Our target is a bacterial protein containing the C-terminal domain of the chromosomal replication initiator DnaA.

Target sequence: MPDIFHAVDSVFGNDPTLARVLKIYLCRQHTVEKLKVIGTNFGISASAVSHACKRVTDRIRINSKLRKKIEKINKKLNRSRSKT

Starting nanobody, numbered sequentially like the target: QVQLVESGGGSAQPGGSLRLSCAVSGSTSSIDAVGWFRQAPGKQRELVARIYSLGGETNYADSVKGRFTISRDNGWNTVYLQSNSLKPEDSAVYYCNVDLFYLETGPGGDYWGQGTQVTVSS

Predicted starting complex, target first:
Amino acid sequence: MPDIFHAVDSVFGNDPTLARVLKIYLCRQHTVEKLKVIGTNFGISASAVSHACKRVTDRIRINSKLRKKIEKINKKLNRSRSKT
Amino acid sequence: QVQLVESGGGSAQPGGSLRLSCAVSGSTSSIDAVGWFRQAPGKQRELVARIYSLGGETNYADSVKGRFTISRDNGWNTVYLQSNSLKPEDSAVYYCNVDLFYLETGPGGDYWGQGTQVTVSS
């Protein structure tokens, strides 16, 4: 998770609200952690993690600038994680 | 929980301006969108303007494009509707609406203010 948080902050660090919800989303996308474990890192329930991820997915579908930034982060994380 | 308090309504002459404010308190770290809606007597409530936290996208009703501007402070503690070039047709009760990604314990939801009256004289 620390590499995910760093990557999000490098792109979205000047918007704490946006950065927080994107960290939740990307932890779900890039780790095998259960929703409850992800939620513990943010002080929220597993249900809250699930609903946050659903809404972020919906927003990515309609916002091309957001989608491009997420793709940049995904490329960084895929390179880093694929070495293992 | 989120609480919303609208202010800045009142009377204006045609061509005048009003700045509406929505004070947002509570769980502002999970805001998905804030919108302004309006309802005139005998009409359905309609979207006026909306701003999203993800990506900063804004949407406006066609009837207000170029005249109204939605904005917010950095902390999402206040959301504004700058309403310029007002027309009698803009007379309505204006409602602030906040939509959340999540609450600490579960799914988010939407929250509504009490409304503020805007009256543009004919």

Every structure and binding effect here is computed rather than measured, and could be mistaken.

We begin with D32N/G108Q. Asp32, in the nanobody's CDR1, forms salt bridges with target Arg55 and Arg59, while Gly108 in CDR3 has no lasting contact. The predicted outcome, compared with the starting design, is a gain. Asn32 still rests against Arg55, and Gln108 reaches target Ala48 and His51. Binder Glu57 now pairs with Arg59, and binder Glu104 with target Arg20, though some CDR3 contacts go. These new pairings may offset the lost charge, but neither swap can take sole credit. This mutant becomes our reference, the design to beat.

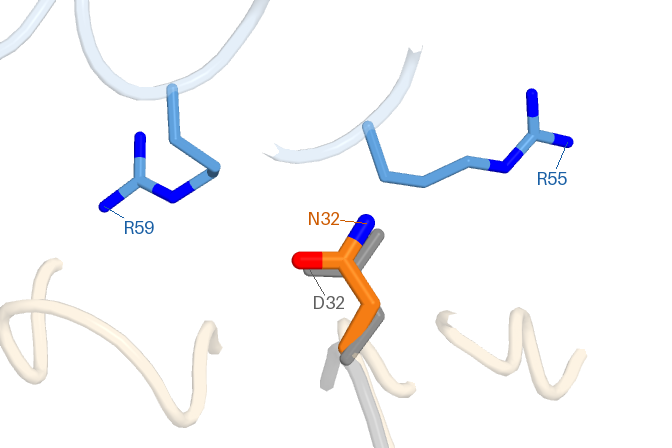
D32N beside target Arg55 and Arg59, with the old side chain gray, the new one orange and target residues blue. Each close-up shows one of several predicted models, with close polar atoms joined by dashes; only those that persist from model to model count as bonds in the text.

Next is T58K/G106L, in CDR2 and CDR3, where neither original residue holds onto the target. The short version: likely worse binding. The new side chains find no partners either, and binder Glu104 loses its salt bridge to target Arg20. The cost may be indirect, through loop shape.

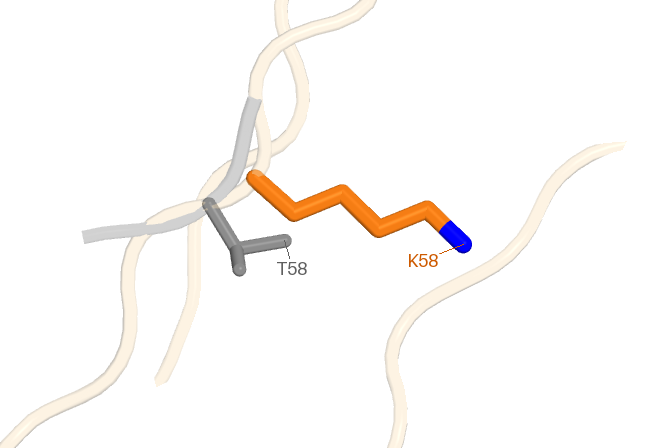
T58K, with no target residue near enough to draw.

L103S/E104L changes neighbors in CDR3: Leu103 grazes target Ala48, and Glu104 pairs with target Arg20. The mutant is predicted to weaken binding sharply, and it yields no reliable complex. Leucine cannot make that salt bridge, which is one possible reason.

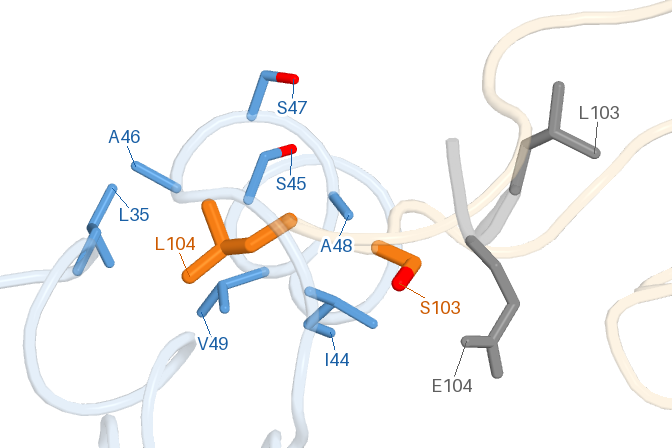
L103S/E104L overlaid on the reference pose, near target Ile44, Ser45 and Ala48.

S30G/E104L combines the same glutamate swap with one at CDR1's Ser30, which brushes target Thr17. Against the reference, the prediction is much weaker, again without a dependable pose. The shared leucine at 104 is the natural suspect, although it is never tested alone.

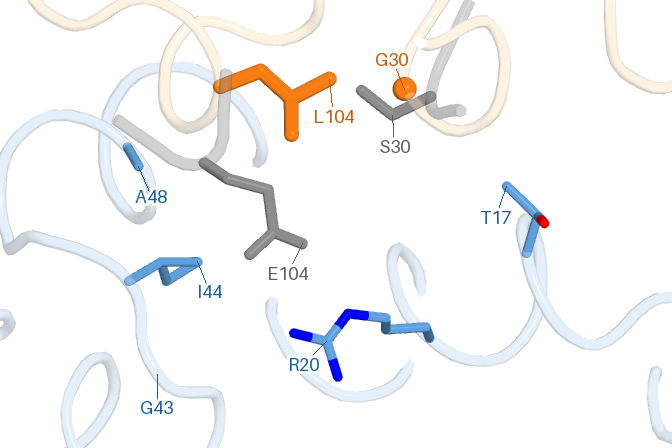
S30G/E104L overlaid on the reference pose, near target Thr17, Arg20 and Ile44.

Now F101G/G109Q, both in CDR3. Phe101 lies against target Val21, Ala52, Arg55 and Val56, with backbone hydrogen bonds to His51 and Ala52; Gly109 just skims His51. The binder is expected to end up binding far worse, and cannot be placed with confidence. Removing the ring plausibly leaves a hydrophobic patch unfilled.

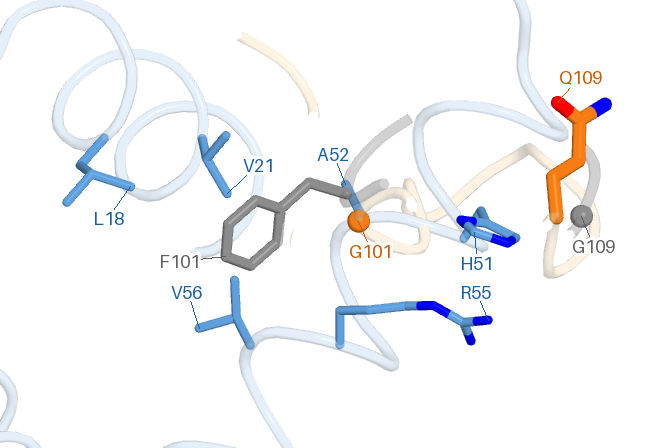
F101G/G109Q overlaid on the reference pose, near target Val21, His51, Arg55 and Val56.

S29G/S30G replaces adjacent CDR1 serines, each in faint contact with target Thr17. Relative to the reference, the computed outcome is a gain. The glycines themselves hardly engage the target, but binder Leu100 and Leu103 gain backbone hydrogen bonds to target Arg55. Binder Glu104 leaves Arg20 for target His51, so that salt bridge is dispensable, and Phe101 gives up some contacts. Perhaps a more flexible CDR1 lets CDR3 settle differently. We carry both swaps into the new reference.

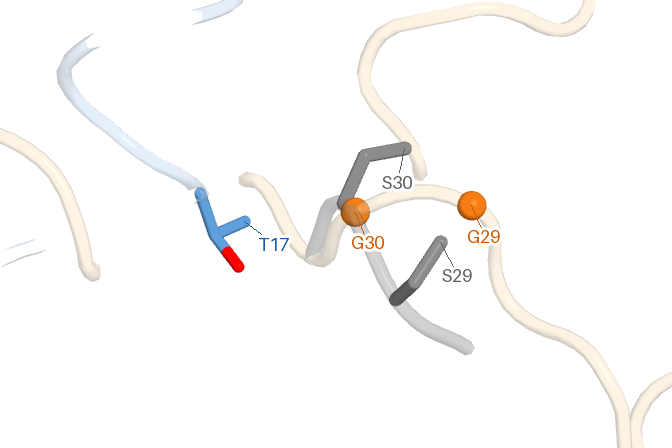
S29G/S30G beside target Thr17.

Consider L54Q/D110Q. Leu54 in CDR2 nestles among target Leu18, Leu22, Val56, Arg59 and Leu66, while Asp110 in CDR3 has no regular partner. In short, binding is likely far worse, with no trustworthy pose. A polar amide probably suits that oily pocket poorly.

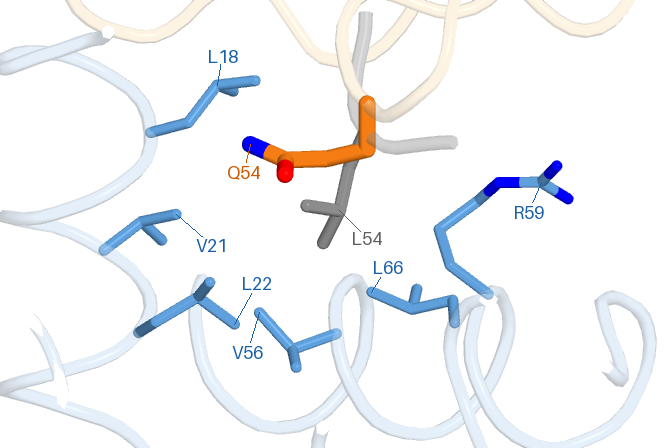
L54Q overlaid on the reference pose, among target Leu18, Leu22, Val56 and Leu66.

T28I/G106L alters CDR1 and CDR3 positions that make no sustained target contact. The pair weakens predicted binding. Both new residues stay unengaged. Binder Phe101 regains contacts, but Leu54 loses its backbone bond to target Arg59, and Tyr102 slips off target Val21 and Ala52. Why such distant swaps do this is unclear.

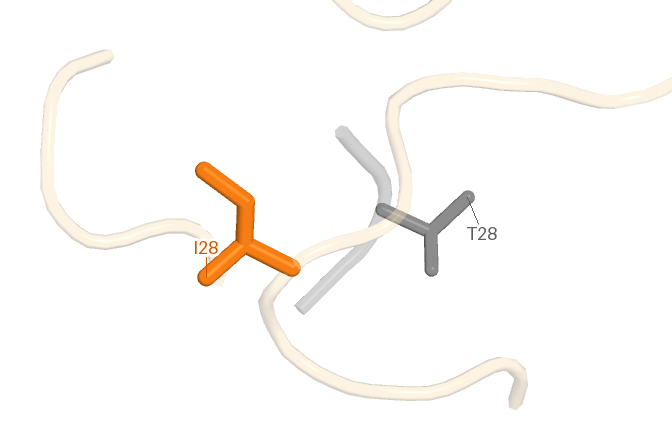
T28I, with no target residue within drawing range.

In L103S/G106L, Leu103 starts with a backbone hydrogen bond to target Arg55, and Gly106 is free of the target. Mutant versus reference: about equivalent in the prediction. Ser103 only grazes target Ala48, and Leu106 grazes Ser47. The backbone bonds from binder positions 100 and 103 to Arg55 disappear, while binder Asp99 and Phe101 add contacts, perhaps compensating. So both swaps can be tolerated, but we keep the reference.

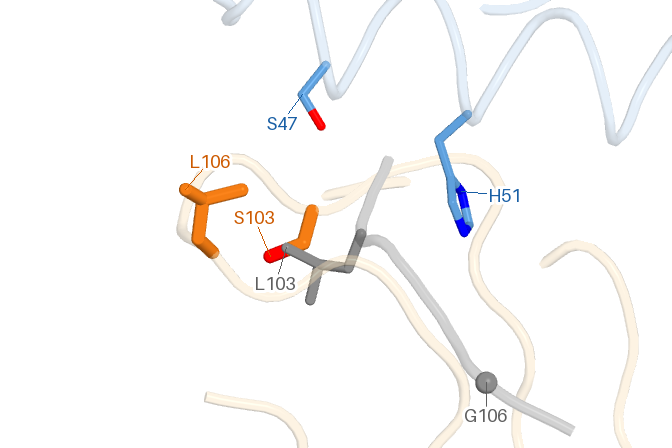
L103S/G106L near target Ser47 and His51.

Take G55S/F101I. Gly55 in CDR2 lightly touches target Asn63, and Phe101 now sits against target Leu18, Val21 and Arg55. The binder ends up binding much worse in the model, with no settled pose. Branched isoleucine may be unable to replace a flat ring, though the serine could also contribute.

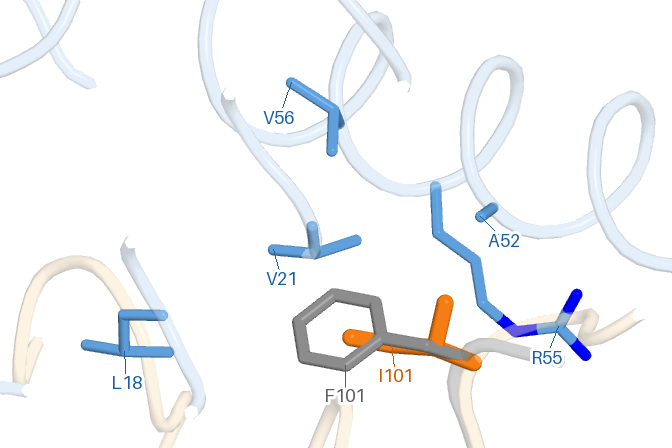
F101I overlaid on the reference pose, near target Leu18, Val21 and Arg55.

G55S/Y102S repeats that glycine swap and changes CDR3's Tyr102, which hydrogen-bonds to target Arg20 and covers Val21, Ile24, Ile44 and Ala52. Compared with the reference, the predicted result is a heavy loss, and no convincing complex emerges. Serine is presumably too small to span that surface, but G55S again clouds the attribution.

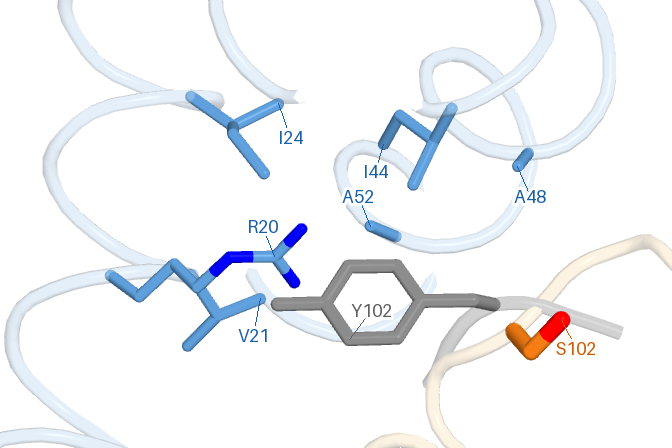
Y102S overlaid on the reference pose, near target Arg20, Val21, Ile24 and Ile44.

L54S/F101Y changes the leucine in the target's Leu18/Leu22 pocket and the phenylalanine against its Val21. The short version is likely much worse binding, with placement uncertain. Serine would leave the pocket underfilled, so we cannot tell whether the added hydroxyl at 101 matters.

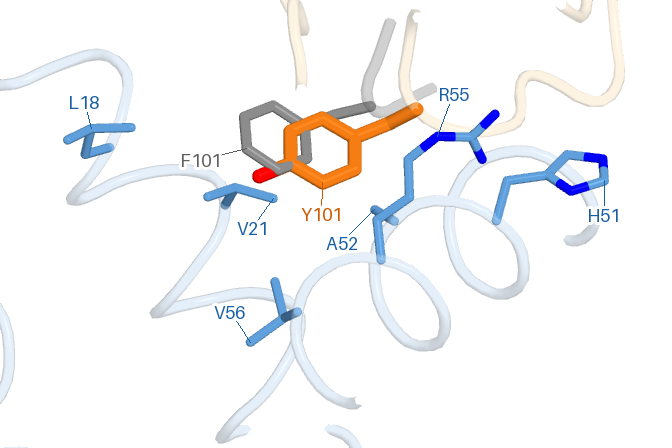
F101Y overlaid on the reference pose, near target Leu18, Val21 and Arg55.

Then G29Y/L100Y. Gly29 brushes target Arg20, and Leu100 in CDR3 bonds to target Arg55 through its backbone. These swaps greatly weaken modelled binding. Tyr29 does lie against target Thr17 and Arg20, hydrogen-bonding to the latter, but Tyr100 loses the backbone bond and only skims His51 and Arg55. The bulky rings may disturb the loops; added contacts need not mean a better design.

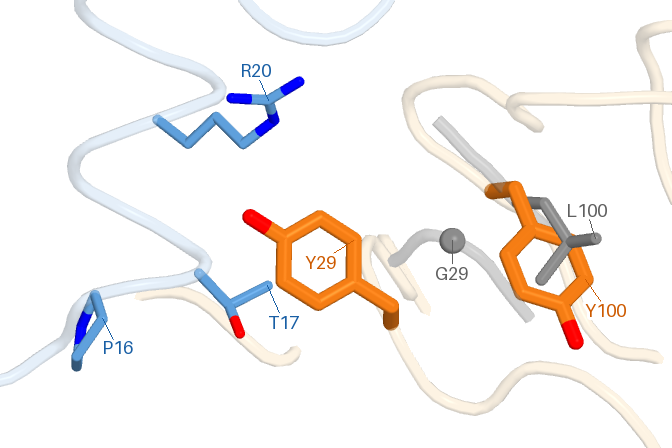
G29Y/L100Y with target Pro16, Thr17 and Arg20.

D99K/E104G replaces two CDR3 acids: Asp99 forms a salt bridge with target Arg55, and Glu104 leans on target His51 and bonds to it through the backbone. Set against the reference, this is predicted to be far weaker, with no credible pose. Lysine would put positive charge beside Arg55, and glycine may loosen the loop.

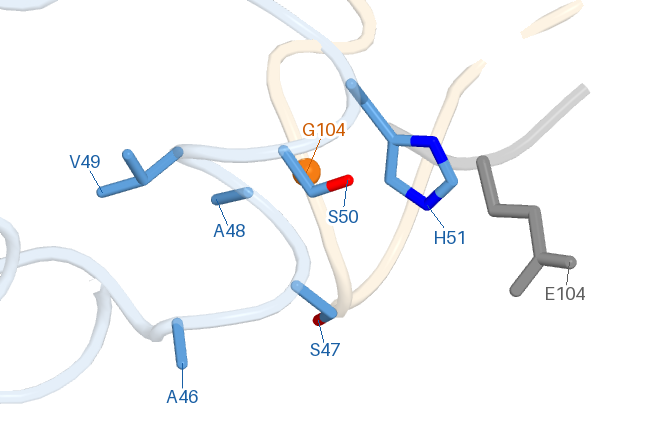
E104G overlaid on the reference pose, near target Ser47, Ala48 and His51.

With E57T/Y102L, we change CDR2's Glu57, which pairs with target Arg59 and hydrogen-bonds to Asn63, along with the tyrosine bonded to target Arg20. The binder is expected to bind far worse, and its position is unresolved. Threonine lacks the charge, and leucine lacks the ring and hydroxyl; either loss could be responsible.

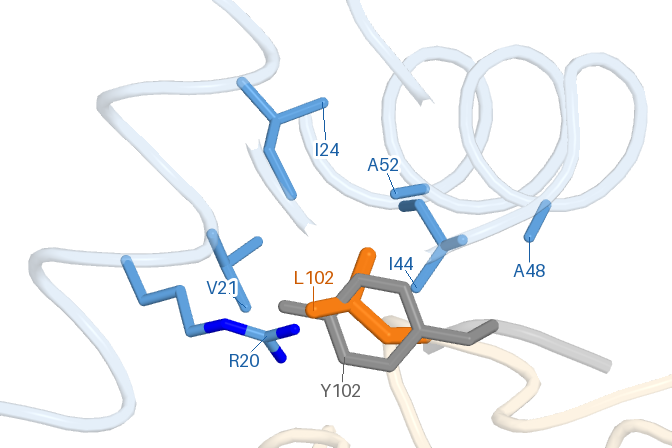
Y102L near target Arg20, Val21, Ile24 and Ile44.

L54F/L100I changes the pocket leucine and the leucine whose backbone holds target Arg55. Measured against the reference only in the model, the outcome is a large loss, with no reliable arrangement. Phenylalanine may crowd the pocket, or isoleucine's branching may strain CDR3.

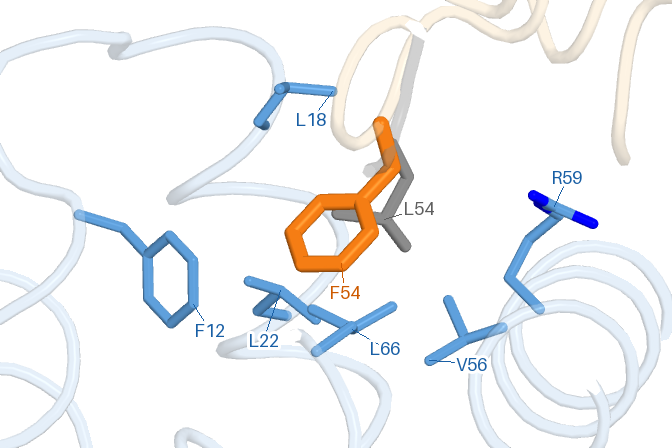
L54F overlaid on the reference pose, among target Phe12, Leu18, Leu22 and Leu66.

The best design overall therefore carries S29G/S30G/D32N/G108Q. It is predicted to bind far better than the start, with moderate confidence in its interface.

Final sequence: QVQLVESGGGSAQPGGSLRLSCAVSGSTGGINAVGWFRQAPGKQRELVARIYSLGGETNYADSVKGRFTISRDNGWNTVYLQSNSLKPEDSAVYYCNVDLFYLETGPQGDYWGQGTQVTVSS

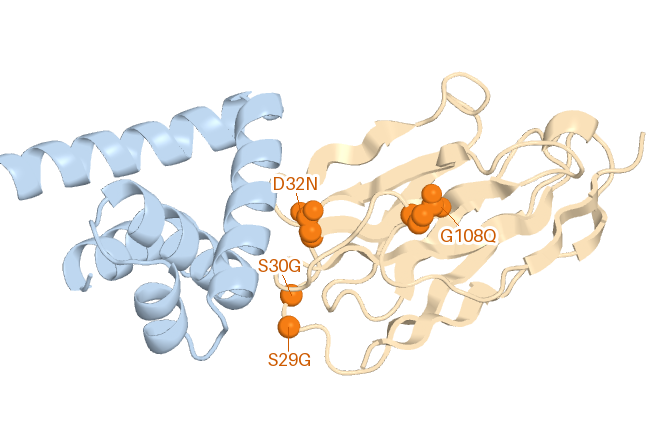
The final complex, with the target pale blue, the binder pale orange and side chains differing from the start as orange spheres.

What does this target want? Because the swaps came in pairs, the answer at each position is an inference. The predictions favor hydrophobic anchors against its helices: leucine at binder position 54 for the pocket lined by target Leu18, Leu22, Val56 and Leu66; phenylalanine at 101 against target Val21; and tyrosine at 102, covering target Ile24 and Ile44 while bonding to Arg20.

Around those anchors, they favor binder Asp99 and Glu57 facing target Arg55 and Arg59, Glu104 beside target His51, and a CDR3 backbone able to hydrogen-bond to Arg55. Binder Asn32 and Tyr52 also lie against those arginines, and glycines suit binder positions 29 and 30.

The predictions argue against shrinking or reshaping the anchors, making position 54 polar, or removing the acids at 57, 99 and 104. They also favor keeping Gly55 and Leu100, and show no benefit from larger side chains at binder positions 28, 58 and 106, which lie largely clear of the target.